Client: The target is a secreted protein from an Actinomycetes bacterium, possibly just one domain of it, and the binder is a 68-residue minibinder.

Target sequence: MNRRITSTLIVSALIASTTLAGCSSKADPSAMRSECSKIADILGVVLEDLTTINDGLGQLDVSQFTERRNNLQDQQTKLSALDITDGILANDVKNMSGALQVVIDDLGRIAKDGPDAISSTASDIDKLTATAERVTGSCL

Starting design: DEEDEEFEELRKKIKKYYERLIEGELSDEEIEELEELLKKGPDYYGPFAPRLHFTRNKNGRIILRFRR

Structure prediction before any mutation:
Amino acid sequence: MNRRITSTLIVSALIASTTLAGCSSKADPSAMRSECSKIADILGVVLEDLTTINDGLGQLDVSQFTERRNNLQDQQTKLSALDITDGILANDVKNMSGALQVVIDDLGRIAKDGPDAISSTASDIDKLTATAERVTGSCL
Amino acid sequence: DEEDEEFEELRKKIKKYYERLIEGELSDEEIEELEELLKKGPDYYGPFAPRLHFTRNKNGRIILRFRR
């Protein structure tokens, strides 16, 4: 005896999917070469700044955080301007851009409201590092 | 093509070592080997791999760096 009336699923109207020629799994090596080269330039600066920020967090010395934040914002602008054609790399970069913005915002809060955000900043840097590791892997 | 096949084998080895590095599973000797493989770049995407190198911080955590 069952009265199993499954909750009615909301049937979304399907939009006819437009199949773009992006179904190929092979990236265009020339485009990927250019995109990954620019990403390496951005990551080189970002990762150096994170080293400085982590050192400052460990020493409770926030004196460089405004300068590092401004530099990270410059890299975020460059990252957002990239025209990435590979869908996997584009998704990885989007995730890294989001994690980078969180760290930028953390540094802004430290400058504005004082050091109460210091503990969450270390965790957010770890998350950013993980996304950078994924982006790096997609360029190998 | 033999050159394409050689690059695919190098790329696969690099990716396997890199995945183990991220999981914290590589010895210092294996990290040096990975860096030597990366120096052989380019891979499919050009001079990304030769710029990548790794250092350890004071806590022993691996830090990614890119040569300018």
């Amino acid at each position: 005896m069952n009265r199993r009336i499954t909750s009615t699923l909301i049937v979304s109207a399907l939009i006819a999917s437009t199949t773009l020629a992006g179904c190929s799994s092979k990236a265009d090596p020339s485009a990927m070469r250019s995109e990954c080269s620019k990403i390496a330039d951005i990551l080189g600066v970002v990762l150096e700044d994170l080293t400085t920020i982590n050192d400052g967090l460990g020493q409770l010395d926030v004196s460089q955080f405004t300068e590092r934040r401004n530099n990270l914002q410059d890299q975020q602008t460059k990252l957002s301007a990239l025209d990435i054609t590979d869908g996997i790399l584009a998704n990885d970069v989007k995730n890294m851009s989001g994690a980078l913005q969180v760290v930028i915002d953390d540094l802004g809060r430290i400058a504005k409201d004082g050091p109460d955000a210091i503990s969450s900043t270390a965790s957010d840097i770890d998350k950013l590092t993980a996304t950078a590791e994924r982006v790096t892997g997609s360029c190998l | 093509d033999e050159e394409d096949e050689e690059f695919e084998e190098l790329r696969k080895k690099i990716k396997k070592y890199y995945e183990r590095l991220i999981e914290g599973e590589l010895s210092d000797e294996e990290i040096e080997e990975l860096e030597e493989l990366l120096k052989k770049g380019p891979d499919y995407y050009g001079p990304f791999a030769p710029r990548l190198h790794f250092t350890r911080n004071k806590n022993g955590r691996i830090i990614l760096r890119f040569r300018r």

How does the binder sit?

Consultant: All structures and binding effects here come from computation, not measurement. The binder lies against a mostly helical surface. Its R11, I14, K15 and Y45 gather around the target's loop residue L140, while Y18 and I22 reach the target helix carrying E133 and T136. Binder residues F48, L52, L64 and F66 cover a patch that includes the target's A40, L43, L47 and T136. Salt bridges join binder R51 to target D41 and binder R61 to target D126.

Client: What happens with Y18->F, L64->M and R65->K together?

Consultant: Predicted binding is much weaker, with no reliable pose. In helix 1, Y18 hydrogen-bonds to the target's E133 backbone, and phenylalanine lacks the hydroxyl for that. In strand 2, L64 rests on target E133 and T136, while R65 only grazes target T51. The missing hydroxyl is a plausible cause, but this mutant cannot separate the swaps.

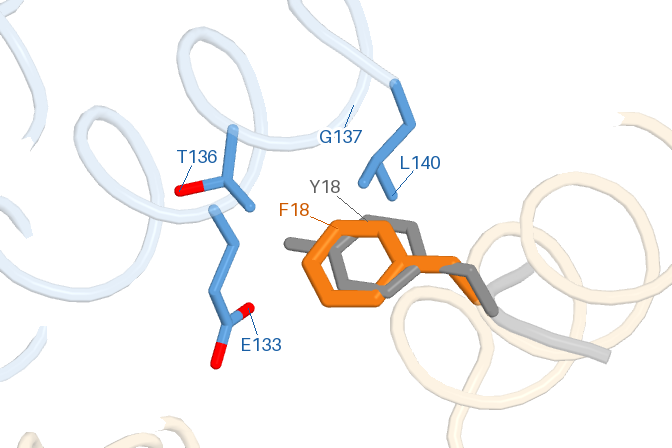
Y18->F beside target E133, T136, G137 and L140, with the old side chain gray, the new one orange and target residues blue. In every panel, a dashed line is a polar contact in that particular model; the text follows the consensus of the predictions, so the two can differ.

Client: What about R11->K alone?

Consultant: The modelled interface deteriorates sharply. From helix 1, R11 lies against target L140 and hydrogen-bonds to its backbone. Lysine keeps the charge but hardly reaches L140, and binder F48 trades its contact with L140 for target I39. Arginine's longer, branched tip may help hold this end in place.

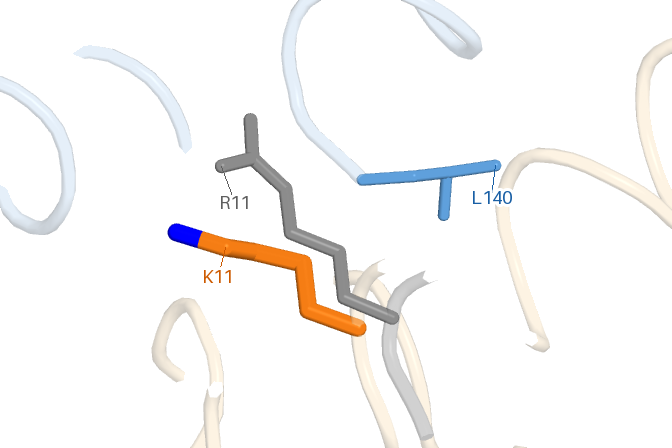
R11->K near target L140.

Client: And Y45->L, in helix 2?

Consultant: That mutant is predicted to bind worse. The tyrosine leans on target L140, whereas the shorter leucine makes no lasting contact, perhaps for lack of reach. Binder L64 picks up target L47, but F48 leaves L140 and R61 loses its salt bridge to target D126.

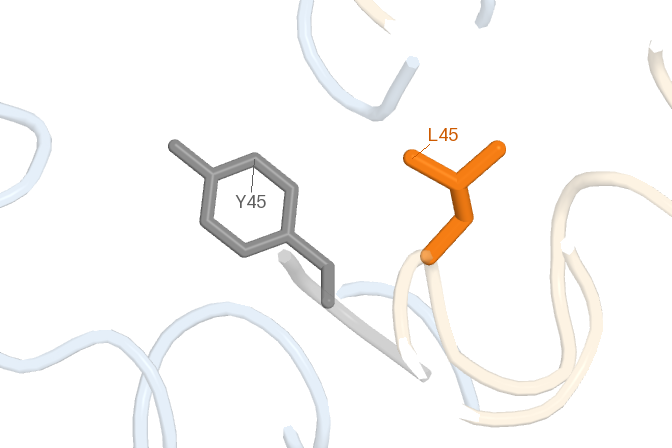
Y45->L, with the old binder laid onto the new pose and no target residue close enough to draw.

Client: How does L38->I fare?

Consultant: Predicted binding is weaker. This helix 2 position goes from brushing target L140 to packing against it, but binder R11 and K15 lose their packing there. Isoleucine branches closer to the backbone and may disturb how its neighbors fit. The starting design remains the current lead.

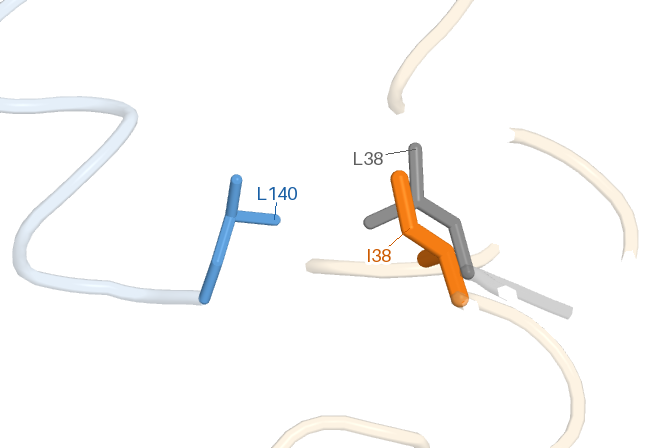
L38->I near target L140, with the old binder laid onto the new pose.

Client: What does P42->I do in the same helix?

Consultant: The modelled interface improves, making this the current lead. Neither residue touches the target consistently, though binder L64 now reaches target L47. Replacing a rigid proline might let the fold settle differently, but the contacts give no direct explanation.

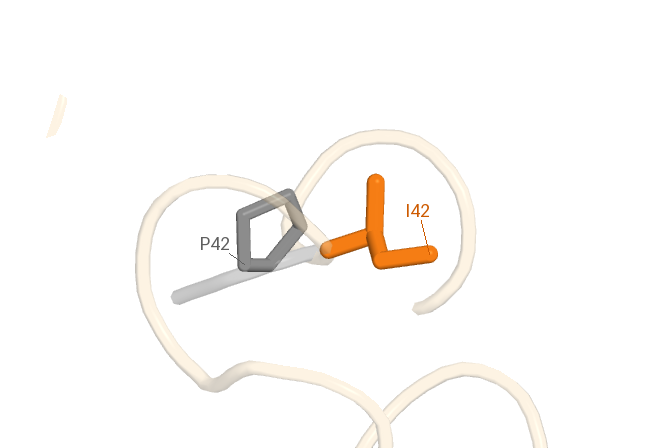
P42->I, with no target residue close enough to draw.

Client: With I42 in place, what about I22->V?

Consultant: Predicted binding is essentially unchanged, and the swap is not kept. Both side chains rest against target E133 from helix 1, so isoleucine's extra carbon seems dispensable.

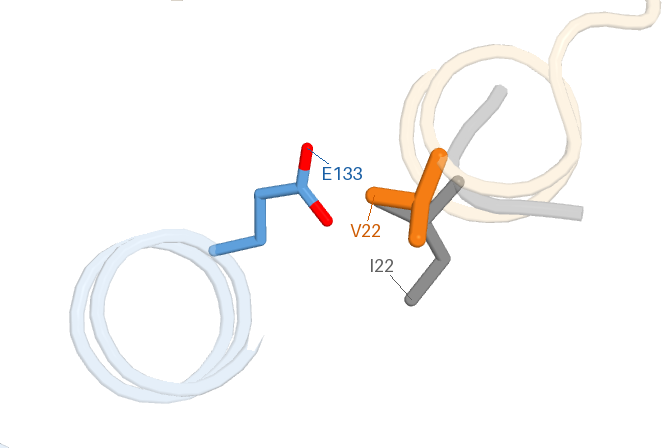
I22->V beside target E133.

Client: And Y18->Q?

Consultant: It is predicted to bind far worse, and its placement is uncertain. Besides bonding to the target's E133 backbone, the tyrosine lies across target T136, G137 and L140. Glutamine can donate hydrogen bonds, but it is shorter and has no ring. Together with the phenylalanine mutant, this suggests the site suits a ring and a hydroxyl in combination, though only glutamine is tested alone.

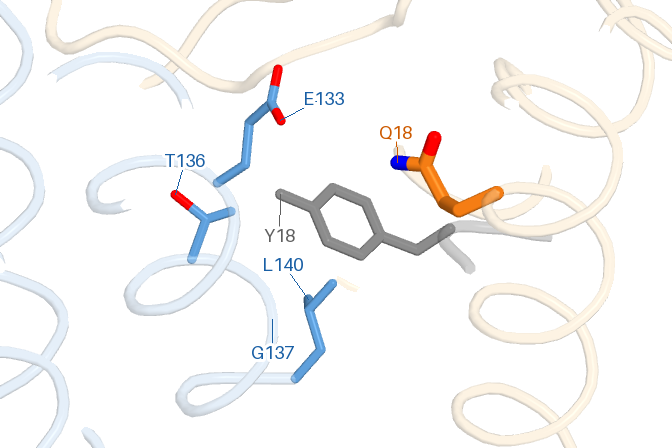
Y18->Q with target E133, T136, G137 and L140, the mutant laid onto the earlier design's pose.

Client: Suppose I14->M, Y45->Q and L64->I come together?

Consultant: The modelled interface deteriorates badly. In helix 1, M14 only skims target L140, where isoleucine sits firmly. Q45 still meets L140, but with a polar group replacing the ring. I64 keeps target L47 and E133 and loses T136, while binder F66 gains target G44. Poorer nonpolar packing may be responsible, though no single swap can be blamed.

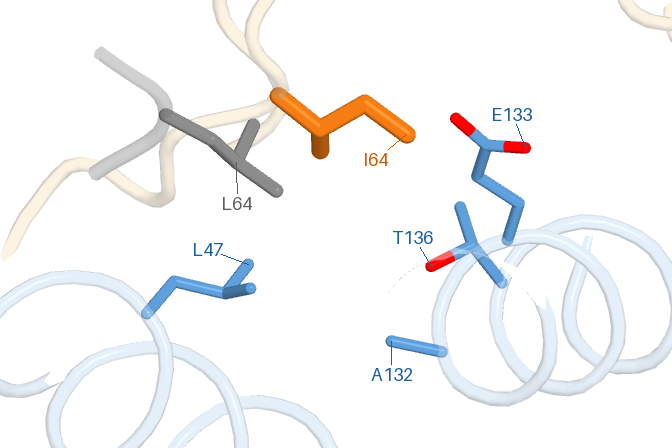
L64->I among target L47, A132, E133 and T136.

Client: What about R68->L, at the binder's C terminus?

Consultant: Predicted binding is far weaker, and no dependable pose emerges. R68 is a loop residue with no persistent target contact, so the contacts do not explain this. Leucine may be a poor match for the nearby acidic target surface, but that is conjecture.

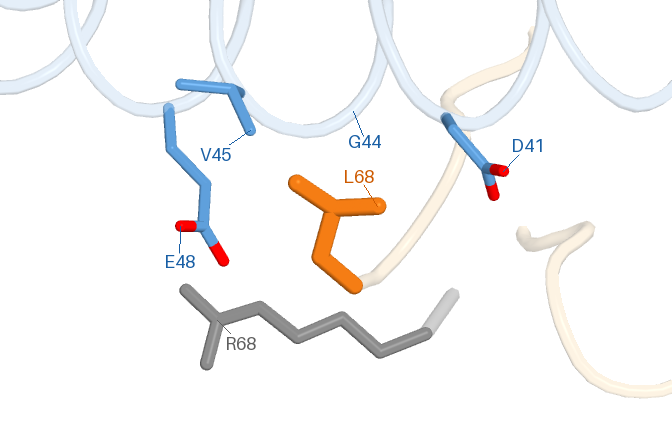
R68->L with target D41, G44, V45 and E48, the mutant laid onto the earlier design's pose.

Client: How about R11->K, E23->R and L64->M?

Consultant: This mutant is predicted to bind better, and all its swaps enter the current lead. M64 keeps target L47, E133 and T136 and adds A132, plausibly because methionine is long and flexible. K11 gives up the hydrogen bond to target L140, and position 23 in helix 1 stays clear of the target. None earns the credit alone. K11 and M64 both appear in earlier mutants that fare poorly, so their surroundings seem to matter.

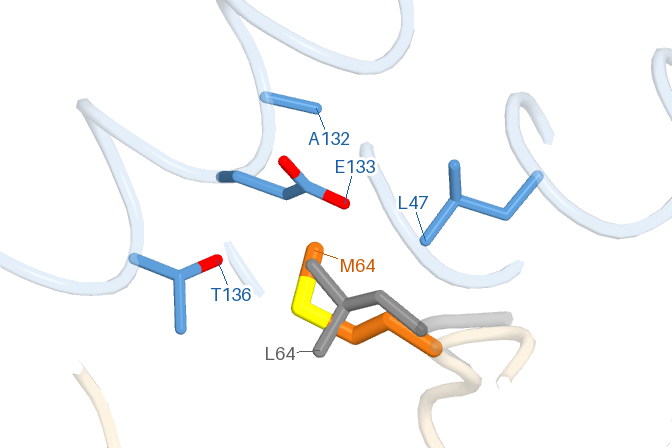
L64->M among target L47, A132, E133 and T136.

Client: What does the charge reversal E19->R do?

Consultant: The modelled interface is about as good as before, so E19 stays. Neither side chain at this helix 1 position engages the target steadily, which probably explains the indifference.

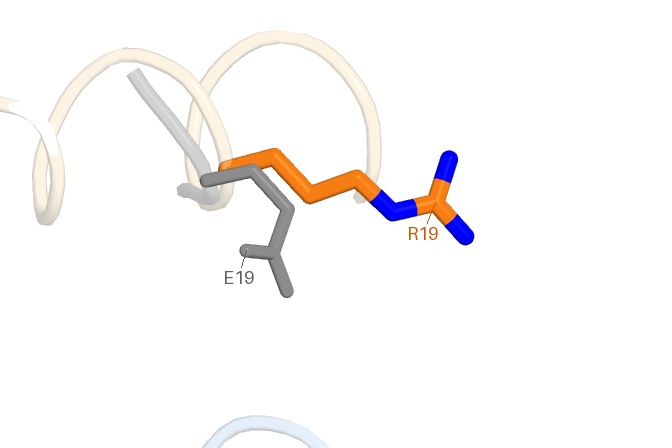
E19->R, with no target residue close enough to draw.

Client: And K11->E, Y44->L and F66->L?

Consultant: Predicted binding is much weaker. E11 loses even the light touch on target L140. In helix 2, Y44 makes a backbone hydrogen bond to target R33, which L44 merely brushes. In strand 2, L66 keeps target A40 and L43 but touches G44 instead of L47, perhaps lacking the ring's span. Binder F48 also loses target C36, and R51 its packing on target D41. Any of these swaps could contribute.

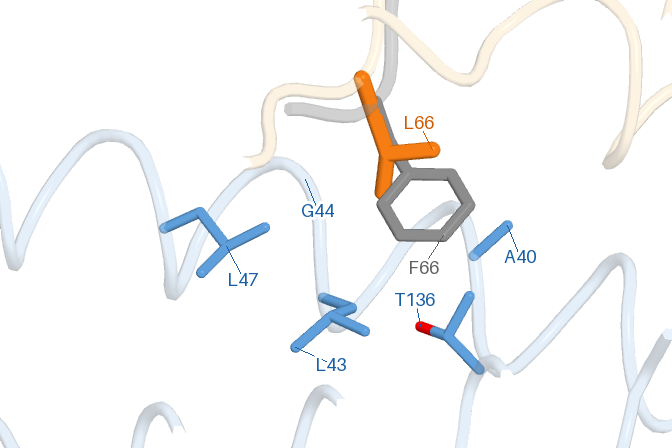
F66->L among target A40, L43, G44, L47 and T136.

Client: What about Y44->W by itself?

Consultant: It is predicted to bind about equally well, and the current lead stands. Tryptophan preserves the backbone hydrogen bond to target R33, although binder K15 slips off target L140. Either aromatic seems able to support that backbone position.

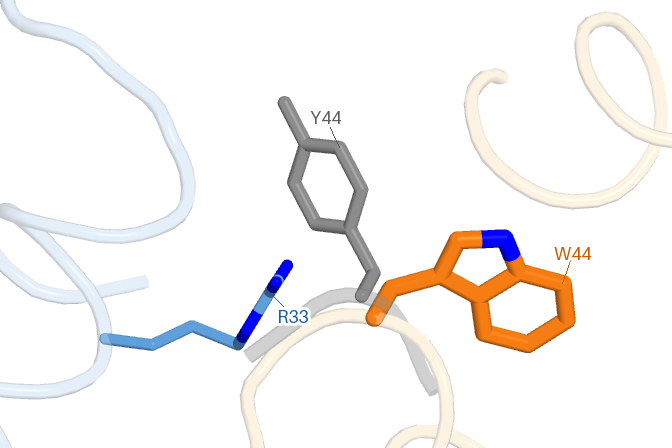
Y44->W beside target R33.

Client: How do I22->V, Y45->A and L52->V fare?

Consultant: The modelled interface deteriorates severely, leaving the pose in doubt. Each swap shortens a side chain that touches the target: I22 at E133, Y45 at L140, and L52, in strand 1, at T136. Since V22 alone is neutral on an earlier lead, suspicion falls on the other two, without singling out either.

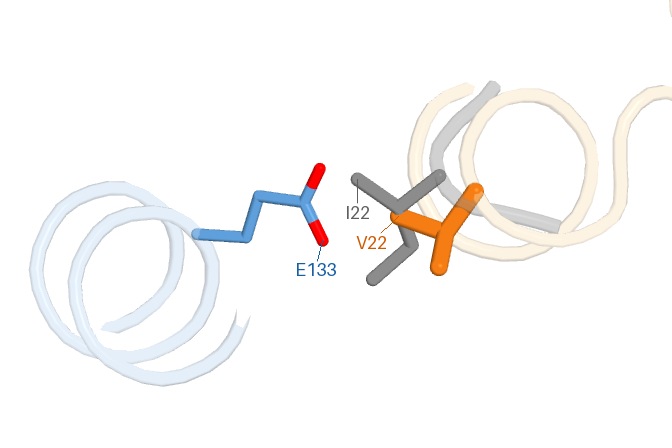
I22->V near target E133, the mutant laid onto the earlier design's pose.

Client: And I22->V with P47->D and R68->Q?

Consultant: Predicted binding is stronger, so this becomes the current lead. In helix 3, P47 hardly meets target S37, whereas aspartate hydrogen-bonds to it, a natural pairing of carboxylate and hydroxyl. V22 still rests on target E133. Q68 makes no lasting contact but, unlike leucine, keeps the terminus polar. The new bond is an appealing explanation, though its effect is not isolated.

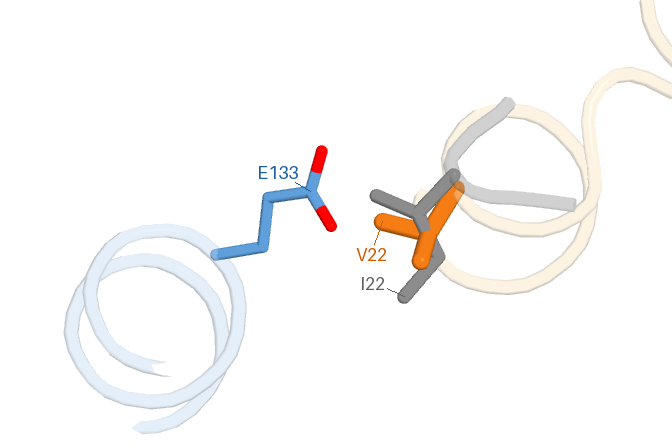
I22->V beside target E133.

Client: What about G46->D, F48->M and R65->L?

Consultant: The mutant is predicted to bind far worse, and its pose shifts. From helix 3, F48 spans target C36, A40, T136, C139 and L140, while methionine keeps only the cysteines. L65 cannot make the salt bridge that R65 now forms with target E48, and just grazes target L47. The loop residue D46 presses closer to target R33 than glycine does, but binder K11 loses its packing on target L140, and R51 on target D41. Losing the ring and the charge pair probably matters, though their shares are unknown.

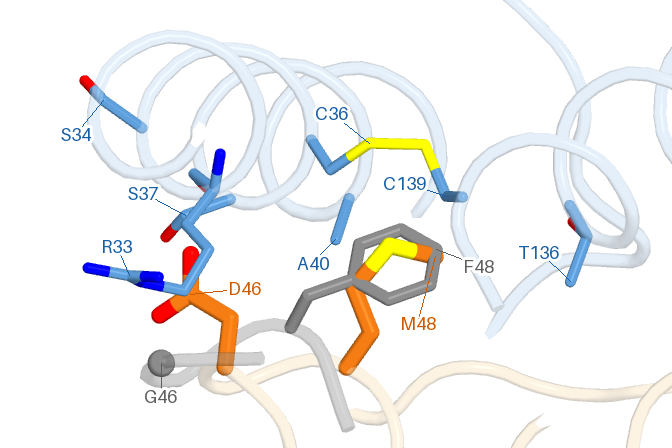
F48->M and G46->D among target R33, S34, C36, S37, A40, T136 and C139.

Client: Which design is best overall?

Consultant: The one carrying R11->K, I22->V, E23->R, P42->I, P47->D, L64->M and R68->Q. Its predicted binding is far stronger than the starting design's, and its interface is modelled with confidence.

Final design: DEEDEEFEELKKKIKKYYERLVRGELSDEEIEELEELLKKGIDYYGDFAPRLHFTRNKNGRIIMRFRQ

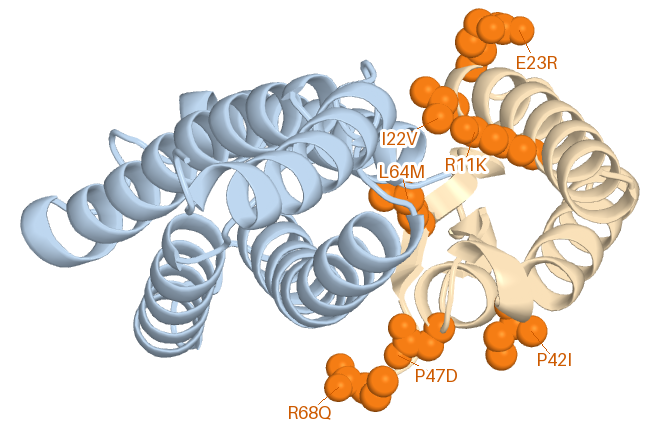
The final complex, with the target pale blue, the binder pale orange and side chains that differ from the start as orange spheres.

Client: So what does this target want from a binder?

Consultant: The predictions favor broad packing across its helices and around its L140. On the binder, that means tyrosine at 18, with its hydrogen bond to the target's E133 backbone, and aromatic rings at 45, 48 and 66. Nonpolar I14, L52 and M64 fill in around them, and K11 and K15 lie against L140. The evidence is most direct for Y18 and Y45, since most of the others change only in groups.

Around that core, the favored design pairs binder R51, R61 and R65 with target D41, D126 and E48, and binder D47 with target S37. Isoleucine is preferred to proline at 42. There is latitude at 19, position 22 takes isoleucine or valine, and 44 takes tyrosine or tryptophan.

The predictions argue against shrinking the aromatic contacts, or placing isoleucine at 38 or leucine at 68. Even arginine to lysine at 11 calls for care, because it fares well only alongside other swaps.